# Engineering a nanobody against a Corynebacterium death-on-curing toxin

The target is a death-on-curing family toxin from a type II toxin-antitoxin system of Corynebacterium.

Target sequence: MTGSSPQCLPVDTVIAINKQQTRGRGCLLDYGGLDAALCAPFQEFFGHRRCSSIYEEAAVVLFELATRHPFSDGNKRTAWVVAAVHLNRRGVTVVAEQSEVVELVVDVVCHRISSSDLTLWFVNHSSRL

Starting nanobody, numbered sequentially along the chain: QVQLVESGGGLVQAGGSLRLSCAASRSSSRHLFMGWYRQAPGKQRELVADIAQSGYTAYADSVKGRFTIARDNAKNTAYLQMNSLKPEDTAVYYCNALEIRLPVKSLWGQGTQVTVSS

The predicted pose of the binder on its target:
Amino acid sequence: MTGSSPQCLPVDTVIAINKQQTRGRGCLLDYGGLDAALCAPFQEFFGHRRCSSIYEEAAVVLFELATRHPFSDGNKRTAWVVAAVHLNRRGVTVVAEQSEVVELVVDVVCHRISSSDLTLWFVNHSSRL
Amino acid sequence: QVQLVESGGGLVQAGGSLRLSCAASRSSSRHLFMGWYRQAPGKQRELVADIAQSGYTAYADSVKGRFTIARDNAKNTAYLQMNSLKPEDTAVYYCNALEIRLPVKSLWGQGTQVTVSS
Repeated sequence: MTGSSPQCLPVDTVIAINKQQTRGRGCLLDYGGLDAALCAPFQEFFGHRRCSSIYEEAAVVLFELATRHPFSDGNKRTAWVVAAVHLNRRGVTVVAEQSEVVELVVDVVCHRISSSDLTLWFVNHSSRL
Repeated sequence: QVQLVESGGGLVQAGGSLRLSCAASRSSSRHLFMGWYRQAPGKQRELVADIAQSGYTAYADSVKGRFTIARDNAKNTAYLQMNSLKPEDTAVYYCNALEIRLPVKSLWGQGTQVTVSS
């Protein structure tokens, strides 16, 4: 089986993440919303990419998943894992304490952090693998 | 504690093939992705290919059509078939597995050298 160069994480992979994070309790409620959230970082407008860095891509997908709530449960945890996986696949790991991660995601859900500040957070808390 | 063991590297002439293997030490597999990264001297480590538990695969543009990744979930093993090798493929290849937890945990193998001579 050979694949193309992926931009978006596949919907089925993210459903599996949610099932793992919720110990099977979470259910997908909005397929279209999930698909849109996963592909949002890779949008292009007249040949121009929406995001200019992998950190901006991670920020966008975290925002979209955490705020669209495509699952019945575990949206915050799923959104974080998806963003972290995105960065790991680009050779970058996030280095932060669990309490910092929880606080960050609450700030995203409560709209207390901008997309640009979230991007900077990822820049400042990531290191090359 | 899960450990990753790579094998299959070596020296090969341009146009040749190698097959890398990466075995996880435990049958308990929560590895969302298993995959291969490579690092040439003086360069950043880059994703070569990965494969999700579901079977979904992704490849770097530079290896598409030449490399194929597969996994055997029963053996907790991933394989990278590398065909039509070029000197620019010369690098240390590292196996990677991502465990789903908070935070996401990335596991790495020791690395195996692949050298492609012209």

All structures and binding outcomes described here are computed predictions, and none comes from an experiment.

## CDR1 and CDR3 against the target's helices

As long as the binder carries serine in place of Leu98, it is predicted to underperform the starting design. Leu98, in CDR3, rests against the target's Val85 and Asn88, whereas the mutant cannot be placed reliably on the target. A small, polar serine probably leaves uncovered the surface that leucine buries. Leucine stays.

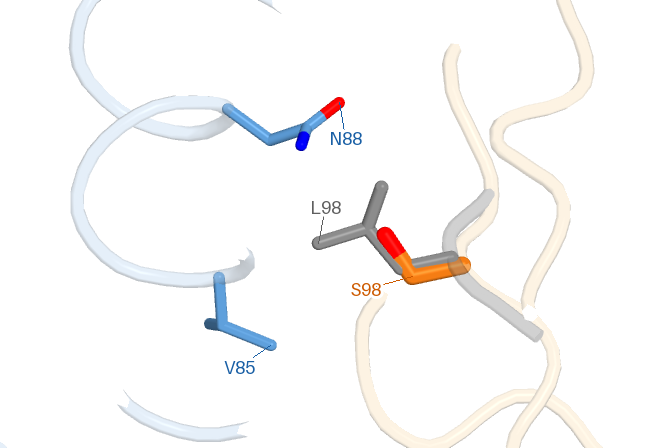
Serine (orange) in place of Leu98 (gray), laid onto the earlier pose, with the target's Val85 and Asn88 in blue. The close-ups each come from a single predicted structure, whose polar contacts are dashed; only those that persist from model to model count as bonds in the text.

With leucine in place of Ile100, the modelled interface becomes neither clearly stronger nor clearly weaker. This CDR3 isoleucine meets the target's Gln20, Gln21 and Val81, while leucine meets Ile17 and Gln20. The two side chains are alike in size and hydrophobicity, and seem to trade contacts of similar worth. Isoleucine is retained.

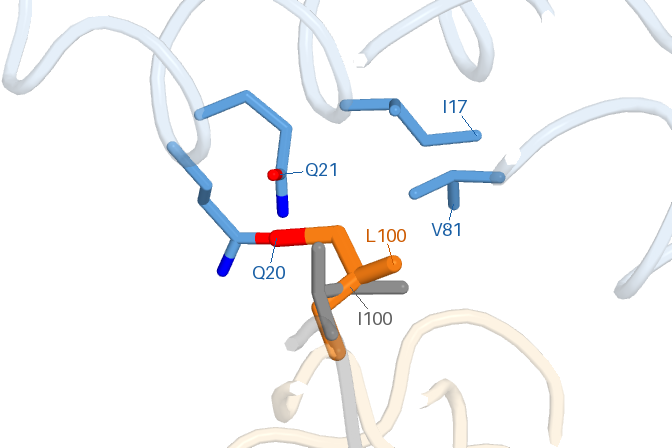
Leucine in place of Ile100, with the target's Ile17, Gln20, Gln21 and Val81.

The next mutant has asparagine in place of Leu32, methionine in place of Phe33 and glycine in place of Ala58; predicted binding is diminished. In CDR1, Leu32 lies against the target's Thr13 and Ile17, and Phe33 against its Leu9, Thr13, Val85 and Arg89. Ala58, in CDR2, only grazes the target. The mutant has no dependable binding mode. Loss of hydrophobic cover is a plausible cause, but no single change can be blamed, and none is kept.

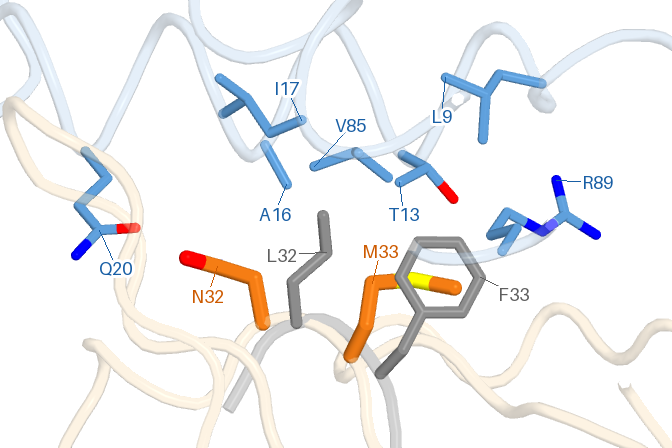
Methionine in place of Phe33 and asparagine in place of Leu32, with target residues including Leu9, Thr13, Ile17 and Val85.

Our model suggests that valine in place of Phe33 hinders recognition of the target. The ring reaches from the target's Leu9 and Thr13 across to Val85 and Arg89, and with valine the binder's placement becomes uncertain. Valine is hydrophobic too, but is probably too short to span this surface. The starting design remains the best design so far.

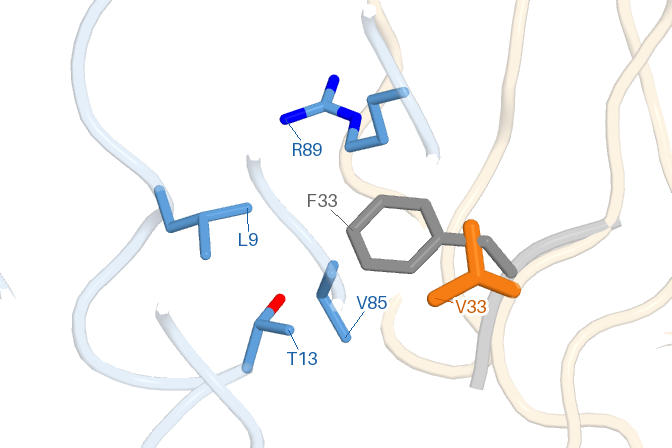
Valine in place of Phe33, laid onto the earlier pose, with the target's Leu9, Thr13, Val85 and Arg89.

Think of phenylalanine in place of Leu32 as an upgrade to predicted binding. Leucine touches the target's Thr13 and Ile17, yet the new ring makes no lasting contact. Instead, the binder shifts. Its Phe33 gains the target's Ile17 and loses Arg89, while its Gln44 and Asn96 form hydrogen bonds to the target's Arg128 and Asn88, respectively. The benefit therefore appears to be indirect. Phe32 is carried forward.

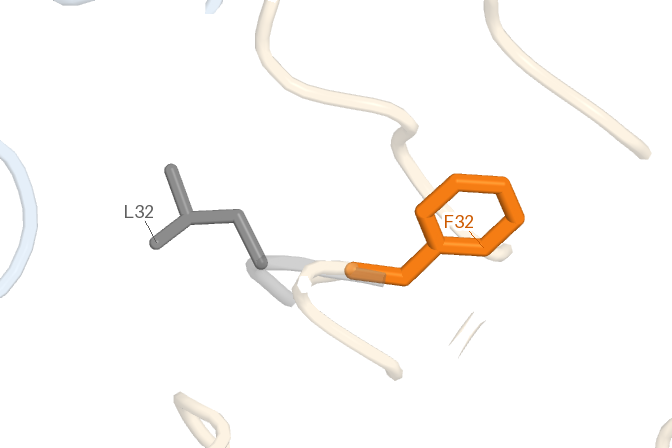
Phenylalanine in place of Leu32, with the old binder laid onto the new pose and no target residue near enough to draw.

## Around the target's Asn88 and the adjoining surfaces

As long as threonine in place of Ser106 is included, the binder is expected to fall behind the best design so far. Either residue at this CDR3 position forms a hydrogen bond to the target's Asn88. Elsewhere, however, the binder's Phe33 leaves target Ile17, its Ile100 leaves target Gln20, and its Gln44 loses the bond to target Arg128. The extra methyl group may disturb how the binder sits. Serine stays.

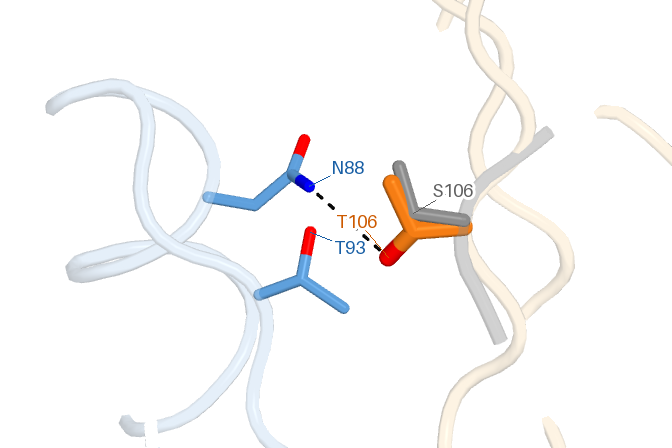
Threonine in place of Ser106, with the target's Asn88 and Thr93.

With valine in place of Leu102 and threonine in place of Ser106, the computed interface becomes weaker. In CDR3, Leu102 leans on the target's Trp80, whereas the shorter valine meets the target's Val101. Thr106 keeps the hydrogen bond to target Asn88, presses against that residue and also bonds to target Thr93. Since threonine is already unfavorable alone, the valine's share is unclear. Both changes are dropped.

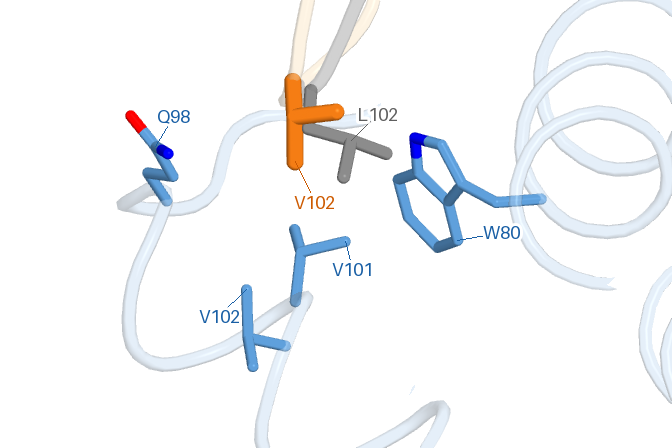
Valine in place of the binder's Leu102, with the target's Trp80, Gln98, Val101 and Val102.

Another mutant puts valine in place of Phe33, now beside Phe32; predicted binding is greatly diminished. In this background Phe33 covers the target's Thr13, Ile17 and Val85, and the valine mutant again finds no convincing pose. The neighboring ring at position 32 apparently cannot stand in for it, and Phe33 is retained.

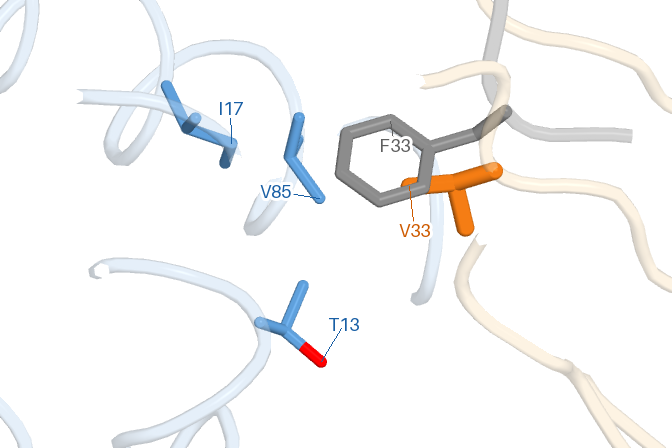
Valine in place of Phe33, with the target's Thr13, Ile17 and Val85.

Our model suggests that histidine in place of Gln53, glutamine in place of Leu98 and tyrosine in place of Ile100 together severely hinder recognition. Gln53, in CDR2, has no regular partner. Leu98 touches the target's Asn88, and Ile100 nestles among its Ile17, Gln20 and Val81, with a backbone hydrogen bond to its Gln21. No reliable complex emerges for the mutant. Polarity at position 98 or bulk at 100 could be responsible, but the effects cannot be separated, and all three changes are discarded.

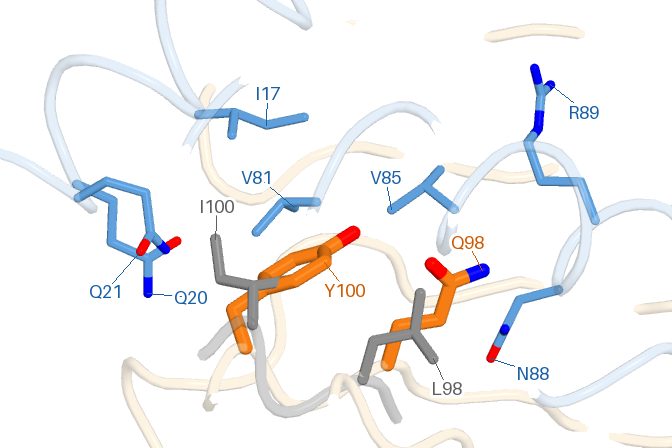
Tyrosine in place of Ile100 and glutamine in place of Leu98, with target residues including Ile17, Gln20, Val81 and Asn88.

Think of arginine in place of Tyr56 as a downgrade to modelled binding. This CDR2 tyrosine lies against the target's Asp12. Arginine might seem a natural partner for that acid, but it settles against the target's Pro10 and forms no salt bridge. A flat ring may suit the site better than a long, flexible chain. Tyrosine stays.

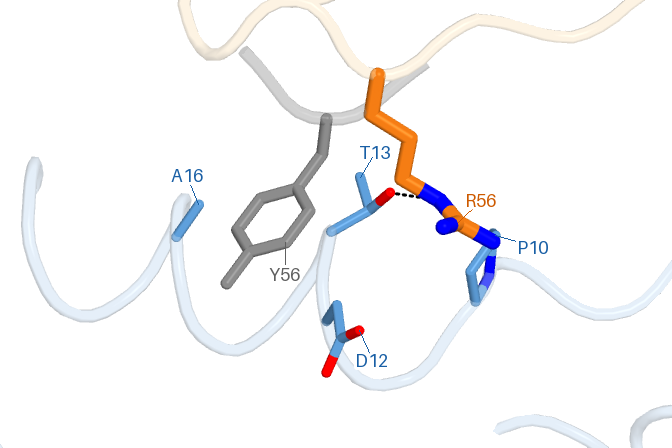
Arginine in place of Tyr56, with the target's Pro10, Asp12, Thr13 and Ala16.

As long as it has glutamine in place of Ser106, the binder is predicted to trail the best design so far. Glutamine preserves the hydrogen bond to the target's Asn88 and adds packing against Asn88 and Leu129, while the binder's Phe33 gains target Leu9. These contacts do not explain the decline. The change is not kept.

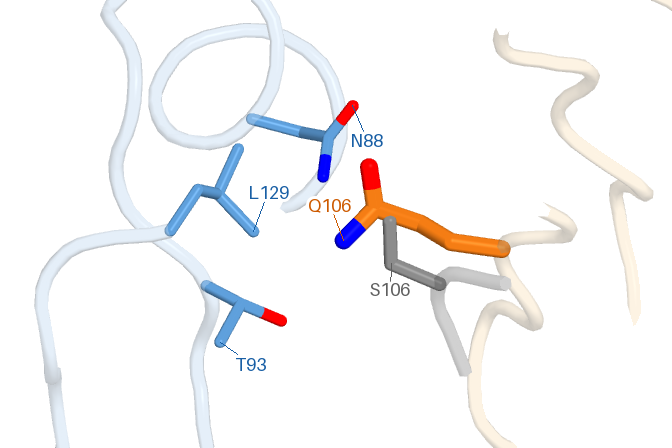
Glutamine in place of Ser106, with the target's Asn88, Thr93 and Leu129.

## CDR1 and CDR2 near the target's Asp12 and Thr13

With threonine in place of both Ser28 and Ser54, the predicted interface becomes stronger. Position 28, in CDR1, has no consistent target contact before or after. In CDR2, Ser54 brushes the target's Ala16, and Thr54 brushes Thr13 as well. So faint a difference hardly accounts for the gain, and neither change can be credited alone. Both are carried forward.

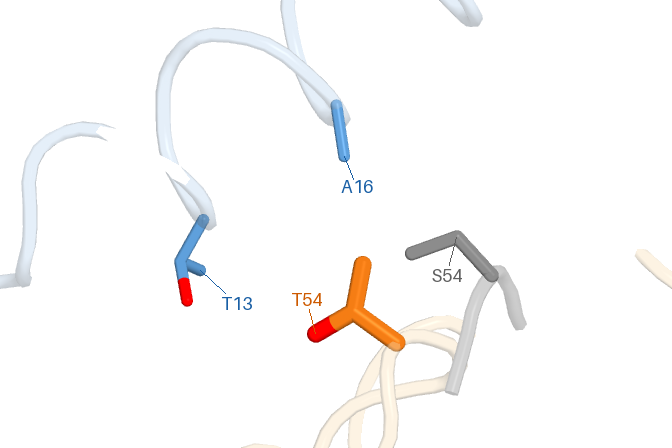
Threonine in place of Ser54, with the target's Thr13 and Ala16.

The next mutant combines tyrosine in place of Phe33, histidine in place of Tyr56 and tyrosine in place of Ala58; computed binding is enhanced. Where Phe33 covers the target's Leu9, Thr13, Ile17 and Val85, Tyr33 rests on Val85 and Arg89. Tyr56 touches target Pro10 in this background, and His56 keeps that contact while adding packing and a hydrogen bond to target Asp12. Position 58 only skims target Arg89 in either form.

The binder also moves, so that its Thr54 forms a hydrogen bond to target Thr13, its Asn96 loses the bond to target Asn88, and its Leu102 leaves target Trp80. The new polar contacts from CDR2 may outweigh these losses, though the gain belongs to the set. All three changes enter the best design so far.

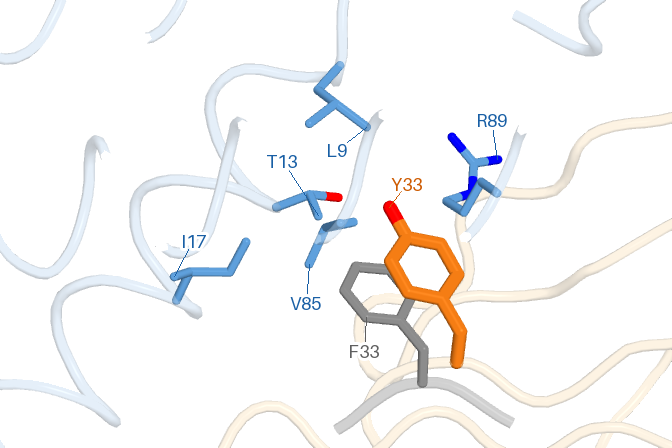
Tyrosine in place of Phe33, with the target's Leu9, Thr13, Ile17, Val85 and Arg89.

## Side chains facing the target's Asn88, Arg89 and Thr13

Our model suggests that threonine in place of Ser106, in this new background, strongly hinders recognition. The hydrogen bond to the target's Asn88 is present with either residue, so the contacts leave the large drop unexplained. Serine is again retained.

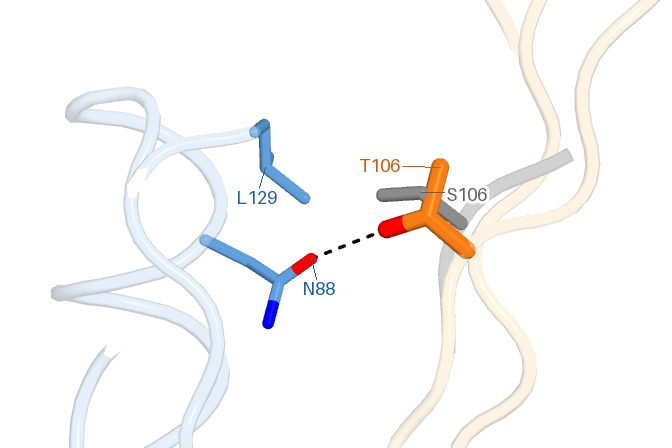
Threonine in place of Ser106, with the target's Asn88 and Leu129.

Think of isoleucine in place of Leu98 as an upgrade to expected binding. Leucine contacts the target's Val85 and Asn88, while isoleucine contacts Asn88 and Arg89. The binder's framework residue Tyr37 also gains a hydrogen bond to the backbone of target Arg89. Unlike serine or glutamine, isoleucine keeps the position hydrophobic, and its different branching may allow a closer fit to this helix. Ile98 is carried forward.

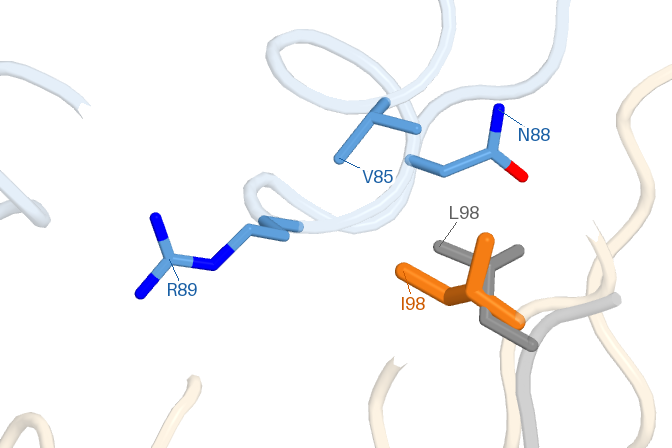
Isoleucine in place of Leu98, with the target's Val85, Asn88 and Arg89.

As long as serine in place of Ala52 is included, the binder is predicted to fall far short of the best design so far. This CDR2 alanine scarcely reaches the target's Thr13, whereas serine presses against it and forms a hydrogen bond. Added contact does not by itself explain a loss, but the hydroxyl may crowd a target residue that already bonds to the binder's Thr54. Alanine stays.

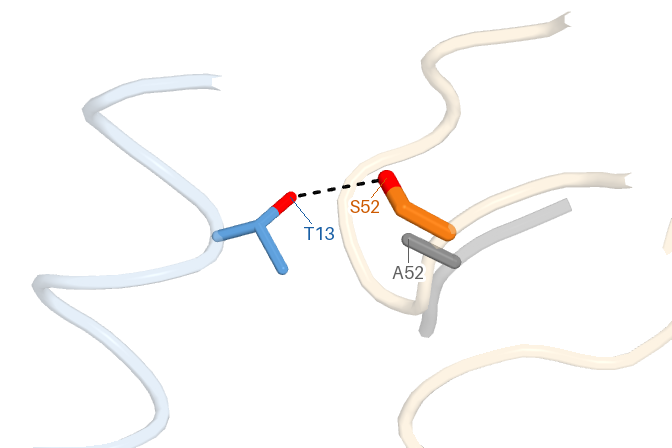
Serine in place of Ala52, with the target's Thr13.

## The whole interface

The best design overall carries Thr28, Phe32, Tyr33, Thr54, His56, Tyr58 and Ile98. Its interface is modelled with confidence, and its predicted binding is far better than that of the starting design.

Final sequence: QVQLVESGGGLVQAGGSLRLSCAASRSTSRHFYMGWYRQAPGKQRELVADIAQTGHTYYADSVKGRFTIARDNAKNTAYLQMNSLKPEDTAVYYCNAIEIRLPVKSLWGQGTQVTVSS

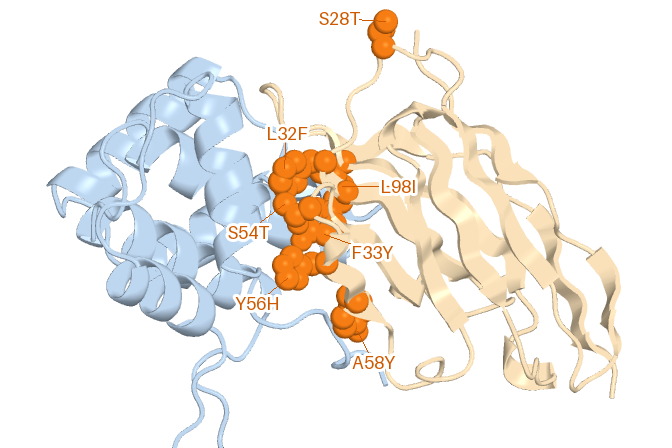
The final complex, with the target in pale blue, the binder in pale orange and the side chains that differ from the start as orange spheres.

The predictions favor aromatic and aliphatic cover over the target's helices. In the final complex, the binder's Phe32 does reach the target, at Thr13, Ala16 and Ile17, and its Tyr33 spans target Leu9, Thr13, Val85 and Arg89. CDR3 supplies branched hydrophobic residues: Ile98 against target Asn88 and Arg89, Ile100 against target Ile17, Gln20 and Val81, and Val104 against target Val81 and Ala84. At the edges, the binder's Leu47 and Tyr58 meet target Pro6, and its Trp108 meets target Leu129.

They also favor well-placed polar partners around this surface. The binder's Asp50 forms a salt bridge with target Arg89, and its Tyr37 bonds to the backbone of target Asn88 and Arg89. Its Thr54, His56 and Ser106 form hydrogen bonds to the target's Thr13, Asp12 and Asn88, respectively.

In the binder, the predictions argue against shrinking the ring at 33 to valine, making 98 polar, placing arginine at 56, or enlarging Ala52 to serine or Ser106 to threonine or glutamine. At positions 52 and 106, they favor the small side chain even when a larger one makes more contact with the target.